Designing a minibinder for ribosomal protein uL24

The target is bacterial large ribosomal subunit protein uL24.

Target sequence: MIKRGLAKERRKKFHIKKNDTVLVIAGDERGKRGRVLHVLHKHNSILIENVNFIRRSTKAKRVDQKGGIVEKEGPVRISNVMLVCTNCDRATRIAHKTLSDGRKVRICKKCGEMI

Starting binder: GVDEIIERLQLLLFFYADEFEERGEESLDIFEDFVYDLVDVLEDKGRISERDLERARRRAIRRGLDEELLDRFVREVRRILAQ

Modelled complex:
Amino acid sequence: MIKRGLAKERRKKFHIKKNDTVLVIAGDERGKRGRVLHVLHKHNSILIENVNFIRRSTKAKRVDQKGGIVEKEGPVRISNVMLVCTNCDRATRIAHKTLSDGRKVRICKKCGEMI
Amino acid sequence: GVDEIIERLQLLLFFYADEFEERGEESLDIFEDFVYDLVDVLEDKGRISERDLERARRRAIRRGLDEELLDRFVREVRRILAQ
Repeated sequence: MIKRGLAKERRKKFHIKKNDTVLVIAGDERGKRGRVLHVLHKHNSILIENVNFIRRSTKAKRVDQKGGIVEKEGPVRISNVMLVCTNCDRATRIAHKTLSDGRKVRICKKCGEMI
Repeated sequence: GVDEIIERLQLLLFFYADEFEERGEESLDIFEDFVYDLVDVLEDKGRISERDLERARRRAIRRGLDEELLDRFVREVRRILAQ
């Protein structure tokens, strides 16, 4: 029972979390960095603040009303980003460590600090 | 075509992400599952019937998705399908 609940895999293979800073390393948005707004596990993508804007038209509710265009950050493939360490400010890969209290943390492979 | 409809559903997914995640940490994951249930139907059958849509909707609600917010999304899906 408890193991099944603890093993619940809501954010399974992605080690990038909401509010992380990431750098886009491939594609049209290469070189941009920003804060992660959402992680889309089924789409294998993230939404990054101020990166990869997409647009959609909104339908006018009345014939005499003009429809509008809304913008929002669109998806960036997880394979096209790297995590930016908040301590050393470099794009990095991470190691995983389990603390003595059982918490799992991410360690910057470049500076060794917790992210 | 089917691919165009899939792209429009994915676009809506991105625009609704904030609202569904505000409903709880698992809500966005359940919402993603709902959208991809519809994508699976489109890829398998080439269309989404009202029966298909209602089945997916009921499953998502059973999993805990906010019914009012989901119905706002479903209304947009129906607009896409009517074109």

Every structure and binding outcome here comes from computation, not experiment.

1. Problem: What do L11I in helix 1 and L28I and E32R in helix 2 do to the starting binder, our first incumbent? Solution: They are predicted to impair binding severely, leaving no reliable bound structure. Originally, binder L11 rests on target I54, L28 on target H38 and L40, and E32 hydrogen-bonds to the target backbone at H41, K42 and H43. Arginine cannot accept such bonds, a plausible cause, though the changes are not separated.

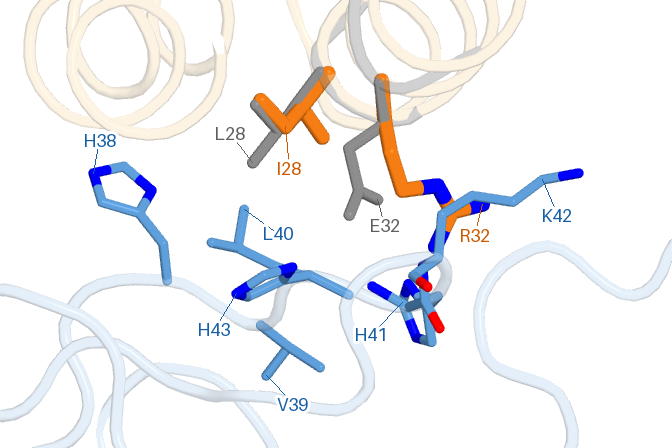
E32R and L28I near target H38 and L40 to H43, with old side chains gray, new ones orange and target residues blue. These views use one predicted model apiece and draw its polar contacts as dashes; the text goes by what most predictions agree on, which may be fewer bonds.

2. Problem: How does L13Y in helix 1 fare? Solution: It is expected to reduce affinity greatly. Binder L13 has no steady partner on the target, yet the tyrosine design cannot be placed with confidence. The contacts do not explain this loss.

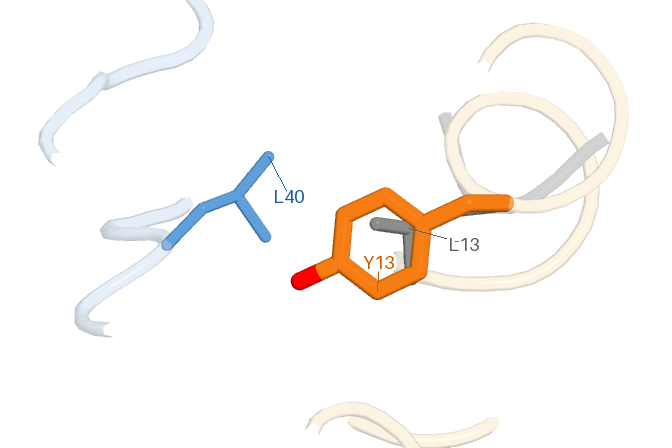
L13Y beside target L40.

3. Problem: What follows from F14Y and F15Y in helix 1? Solution: The pair is predicted to impair binding sharply, and no dependable complex emerges. Binder F14 lies against target L40, H43, I54 and P75, while F15 covers target I54 to R56 and V70 to K72. Burying new hydroxyls against these partly nonpolar surfaces may be costly.

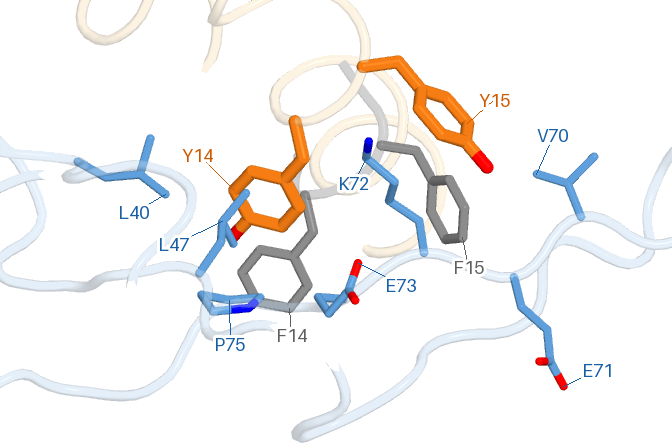
F14Y and F15Y among target L40, L47, V70, K72 and P75.

4. Problem: What happens with Q10D and A17M in helix 1? Solution: They are expected to reduce affinity markedly, with the binder's placement left uncertain. In the incumbent, Q10 touches target H43 and A17 touches target H38. Methionine may be too long for alanine's space, but the new charge at position 10 could also matter.

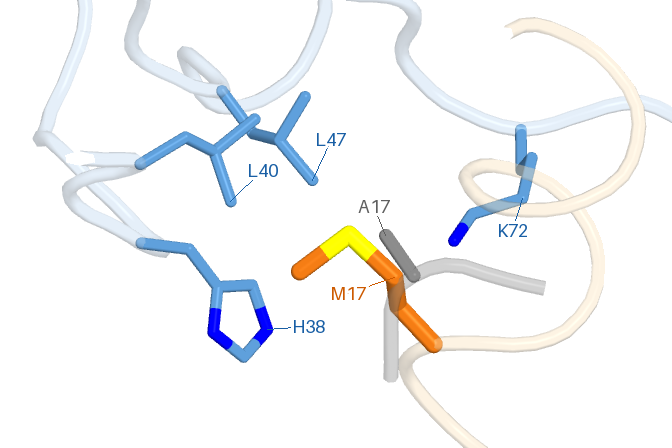
A17M near target H38, L40, L47 and K72.

5. Problem: How do E32Y and Y36N in helix 2 affect the design? Solution: They are predicted to impair binding heavily, giving no trustworthy arrangement. Binder E32 holds the target backbone, while Y36 leans on target K42 and hydrogen-bonds to H43. Losing both the carboxylate and the ring at these positions probably loosens the hold on this target helix.

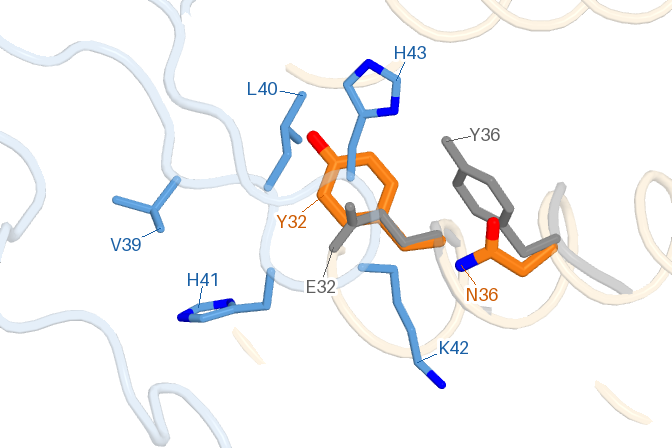
E32Y and Y36N alongside target V39 to H43.

6. Problem: What comes of F15D, D18T and E21Y in helix 1? Solution: Together they are expected to reduce affinity greatly, and the complex is unresolved. The design gives up the broad packing of F15, the salt bridge from D18 to target K72, and both acids' hydrogen bonds to target H38. Any of these losses could contribute.

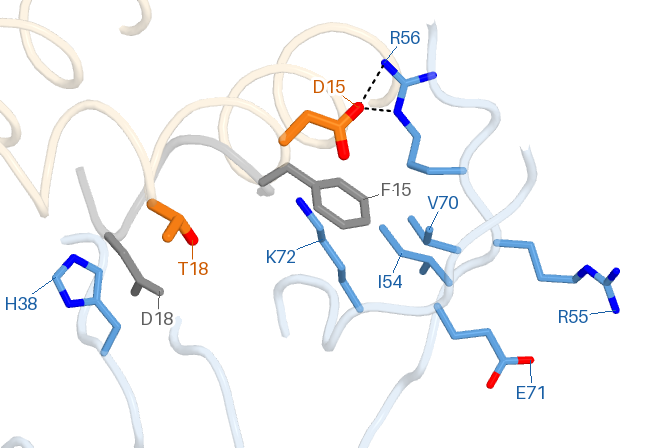
F15D and D18T near target H38, I54, R56 and K72.

7. Problem: What does E21D in helix 1 do? Solution: It is predicted to improve binding greatly, and this design becomes the incumbent. Binder E21 hydrogen-bonds to target H38; the shorter D21 still rests against H38 but forms a salt bridge with target K18. Elsewhere, binder D29 gains a salt bridge to target R11. Removing a methylene seems to position the acid better for this basic surface.

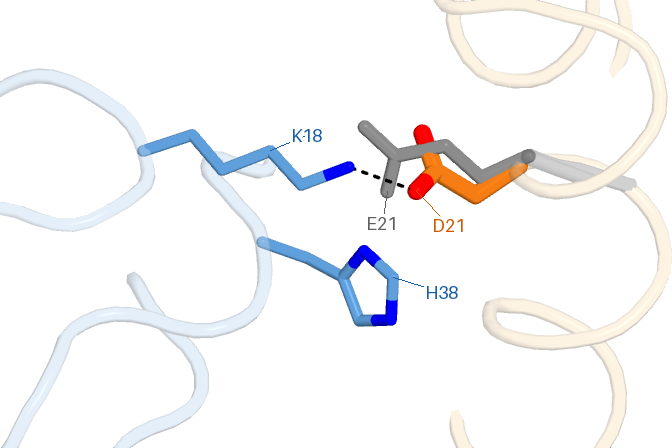
E21D with target K18 and H38.

8. Problem: What results from F14M and A17V in helix 1 with E32D in helix 2? Solution: They are expected to reduce affinity substantially. M14 trades target H43 for L47, and V17 only grazes the target. Of the backbone bonds from E32 to target H41, K42 and H43, D32 retains that to K42, though it also hydrogen-bonds to H43. The binder shifts and loses its salt bridges to target R11. Aspartate's shorter reach may be responsible, but is not tested alone.

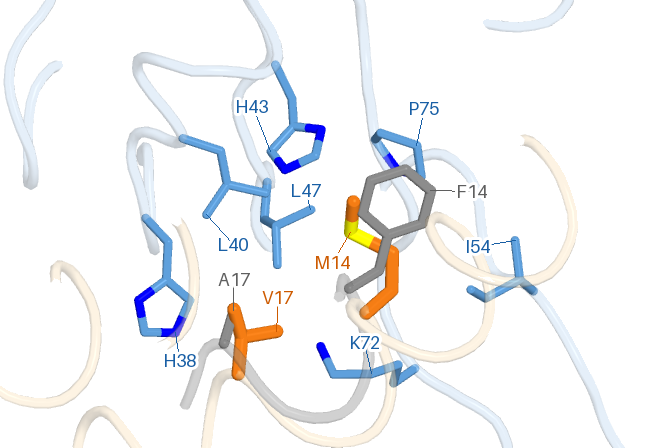
F14M and A17V among target H38, L40, H43, L47 and I54.

9. Problem: How does a design with F14L, D29E and E76K, in helices 1, 2 and 4, compare? Solution: These changes are predicted to impair binding severely, with no credible docking. They alter the nonpolar contact at F14 and the salt bridges from D29 to target R11 and from E76 to target R56. A lysine facing R56 would likely be repelled, although the other changes may share the blame.

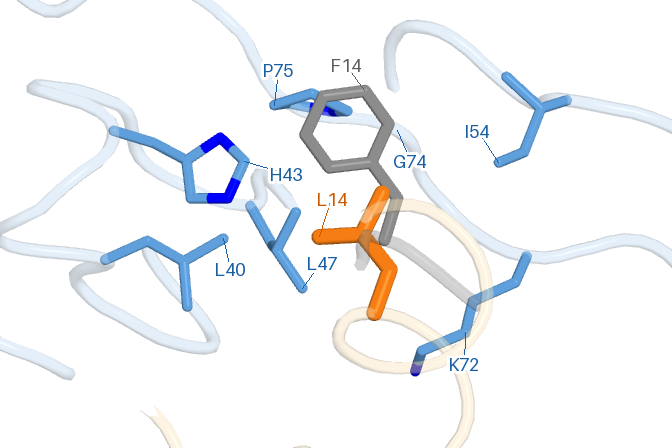
F14L near target L40, H43, L47, I54 and P75.

10. Problem: What about D18K in helix 1 with D40P in helix 2? Solution: The pair is expected to reduce affinity sharply, leaving the bound position unclear. Binder D18 pairs with target K72 and hydrogen-bonds to H38, so lysine would bring like charges together. Binder D40 makes no lasting target contact, but proline could distort its helix.

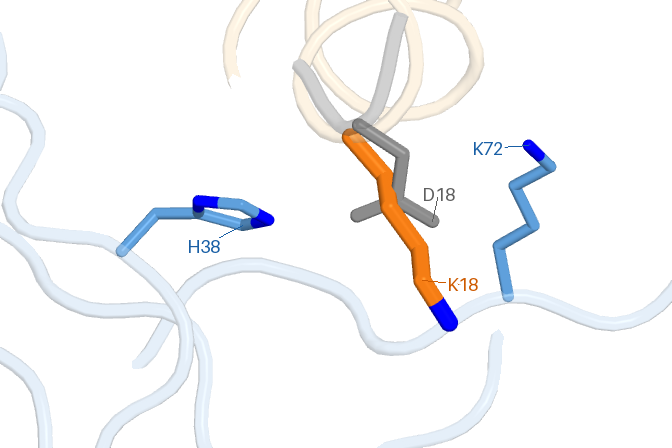
D18K beside target H38 and K72.

11. Problem: What is the effect of F14A and A17L in helix 1 plus L28F in helix 2? Solution: They are predicted to impair binding greatly, and no reliable complex forms in the model. Alanine removes most of the side chain covering target L40, I54 and P75, while both other changes add bulk beside target H38. A cavity next to a crowded spot is a reasonable guess.

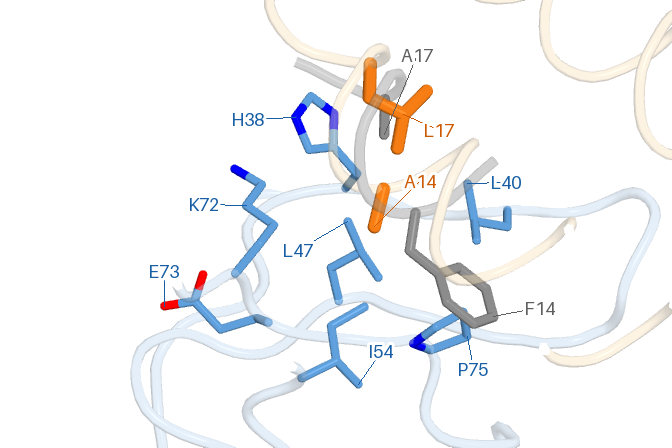
F14A and A17L among target H38, L40, L47, I54 and P75.

12. Problem: What does D18E in helix 1 do alone? Solution: It is expected to reduce affinity by a wide margin. E18 keeps the salt bridge to target K72 but touches H38 without the hydrogen bond. Binder D21 picks up a bond to H38 and L13 reaches target L40, yet A17 leaves H38, and D29 and D33 lose contacts with target R11. The extra length apparently disturbs the surrounding fit despite the unchanged charge.

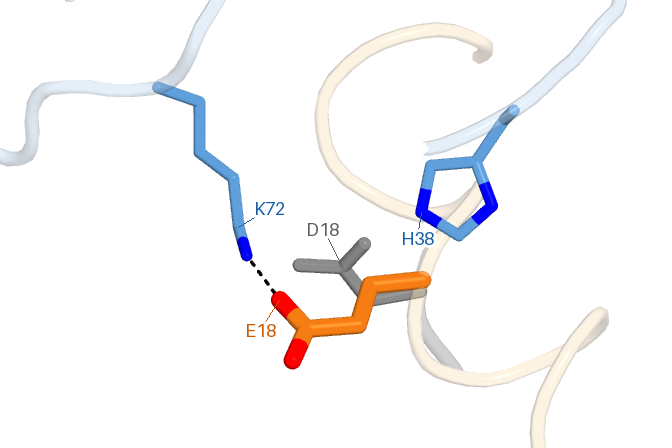
D18E with target H38 and K72.

13. Problem: How do Q10K and F14I in helix 1 fare? Solution: They are predicted to improve binding, and both join D21 in the new incumbent. Compared with F14, I14 keeps target I54 and P75 and exchanges L40 and H43 for L47 and K72. K10 only brushes target H43, where Q10 rested. The salt bridge from binder D29 to target R11 and the hydrogen bond from Y36 to target H43 disappear. A better fit of branched isoleucine may outweigh these losses, though K10 could contribute.

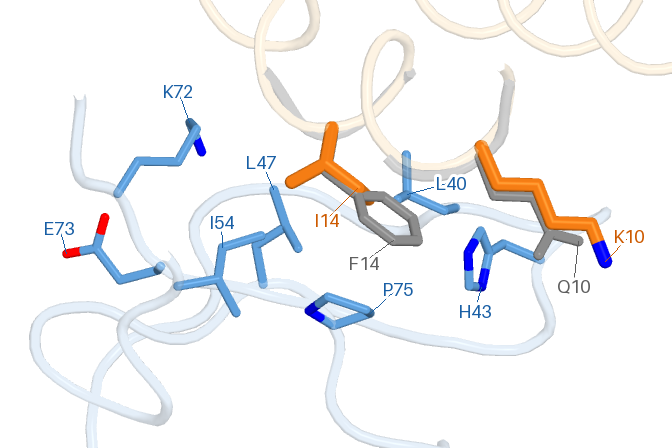
F14I and Q10K near target H43, L47, I54, K72 and P75.

14. Problem: What follows from L28H in helix 2 and E76W in helix 4? Solution: They are expected to reduce affinity greatly, with no convincing bound structure. Histidine puts a polar ring where leucine meets target H38 and L40, and tryptophan cannot keep the salt bridge to target R56. Either could be costly.

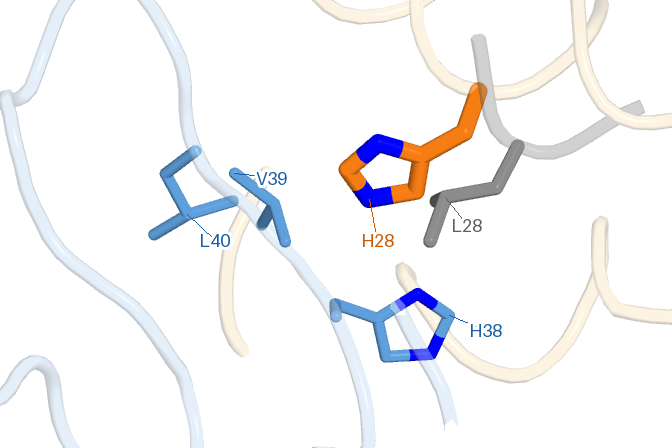
L28H beside target H38, V39 and L40.

15. Problem: What happens with L12F in helix 1 and R59Q in helix 3? Solution: The pair is predicted to impair binding, so the incumbent stays. F12 settles against target R56, which L12 hardly reaches, while binder position 59 has no steady target contact before or after. The added packing does not account for the decline.

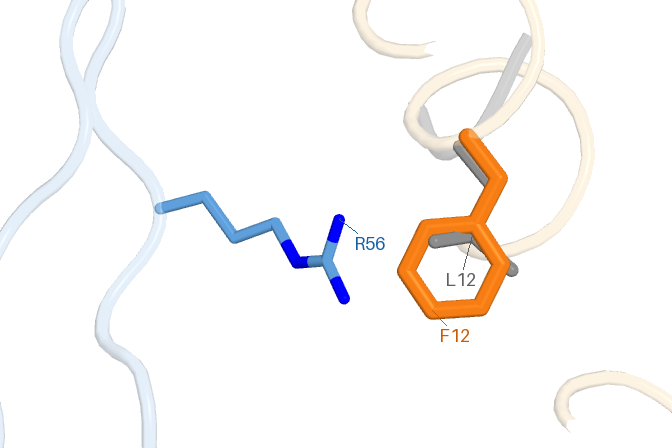
L12F beside target R56.

16. Problem: What do L11F, L13Y and A17V in helix 1 do together? Solution: They are expected to enhance affinity, and all pass into the incumbent. Where L11 only skims target I54, F11 lies on I54 and R56. Position 13 moves from target L40 to H43, and V17 adds target L40 and L47 to alanine's contact with H38. This broader packing may offset contacts lost by binder I14, L28 and E32. Both L13Y and A17V appear in earlier rejected designs, so their value may depend on their neighbours.

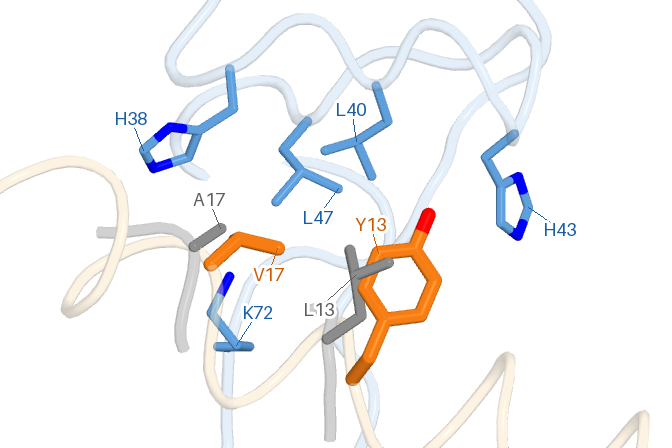
A17V and L13Y among target H38, L40, H43 and L47.

17. Problem: How does Y36F in helix 2 compare? Solution: It is predicted to leave binding about the same, and the incumbent keeps Y36. Both rings rest on target K42, and phenylalanine also touches H43. The hydroxyl, which no longer bonds to H43 in the incumbent, seems dispensable.

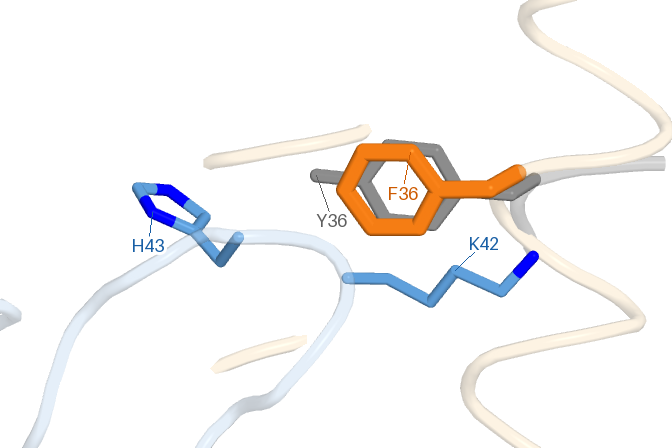
Y36F with target K42 and H43.

18. Problem: What does F15H in helix 1 do? Solution: It is expected to reduce affinity strongly. H15 retains target I54, R56 and K72 but loses R55 and V70, while binder E32 slips from target L40 to H41. The smaller, more polar ring probably covers this patch less well.

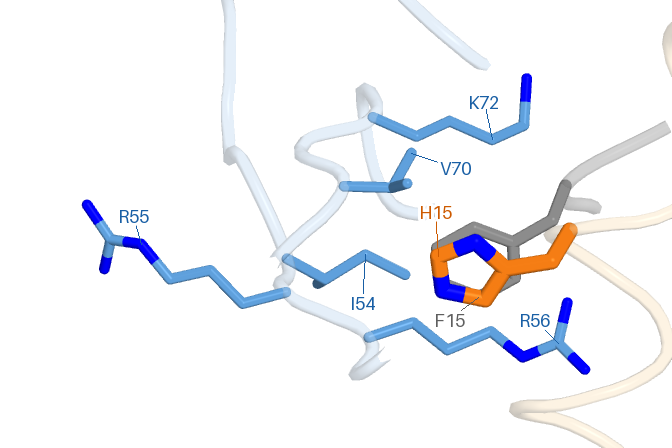
F15H among target I54, R55, R56, V70 and K72.

19. Problem: What comes of F15P and D18E in helix 1 with E32D in helix 2? Solution: They are predicted to impair binding severely, and the binder finds no reliable position. Proline removes the ring spanning target I54 and V70 and may kink the helix. The resized acids could also upset the hydrogen bonds from D18 to target H38 and from E32 to the target backbone at H41 and K42.

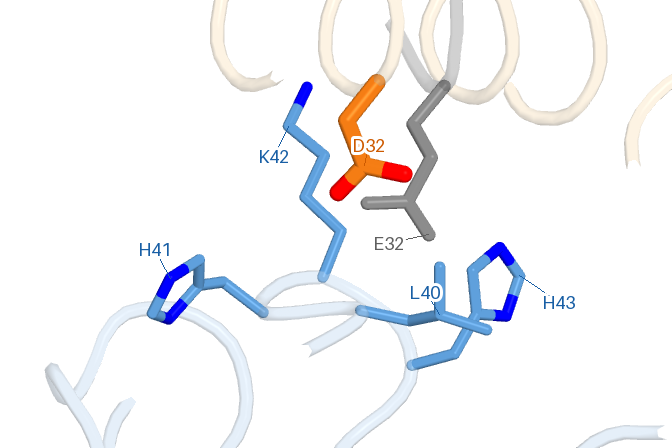
E32D alongside target L40 to H43.

The best design overall is design 16. Its changes, Q10K, L11F, L13Y, F14I, A17V and E21D, are together expected to enhance affinity greatly over the start, and its modelled interface is confident.

Final binder: GVDEIIERLKFLYIFYVDEFDERGEESLDIFEDFVYDLVDVLEDKGRISERDLERARRRAIRRGLDEELLDRFVREVRRILAQ

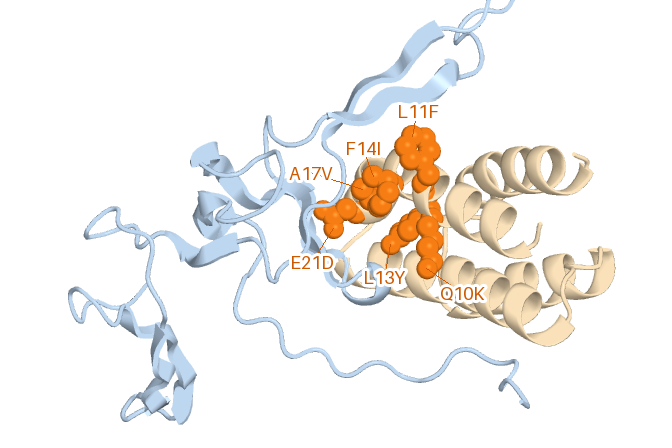
The final complex, with the target pale blue, the binder pale orange and side chains that differ from the start as orange spheres.

For this target, the predictions favor a nonpolar face on binder helix 1. F15 spans target I54 to R56, V70 and K72, with F11 beside it on I54 and R56. Branched I14 and V17 between them cover target H38, L40, L47, I54 and P75, and Y13 meets H43. The support for positions 11, 13, 14 and 17 comes from combined changes.

Around that face, the predictions favor acids of particular lengths: aspartate at 18 for target H38, aspartate at 21 for target K18, and probably glutamate at 32 for the target backbone at H41 and K42. Binder D33 and E76 pair with target K42 and R56, respectively, and either tyrosine or phenylalanine serves at 36.

The predictions argue most directly against histidine at 15 and a longer acid at 18. With less certainty, since the changes come in groups, they also disfavor other polar residues at 15, positive charge at 18, 32 or 76, a shorter acid at 32, and proline within the helices.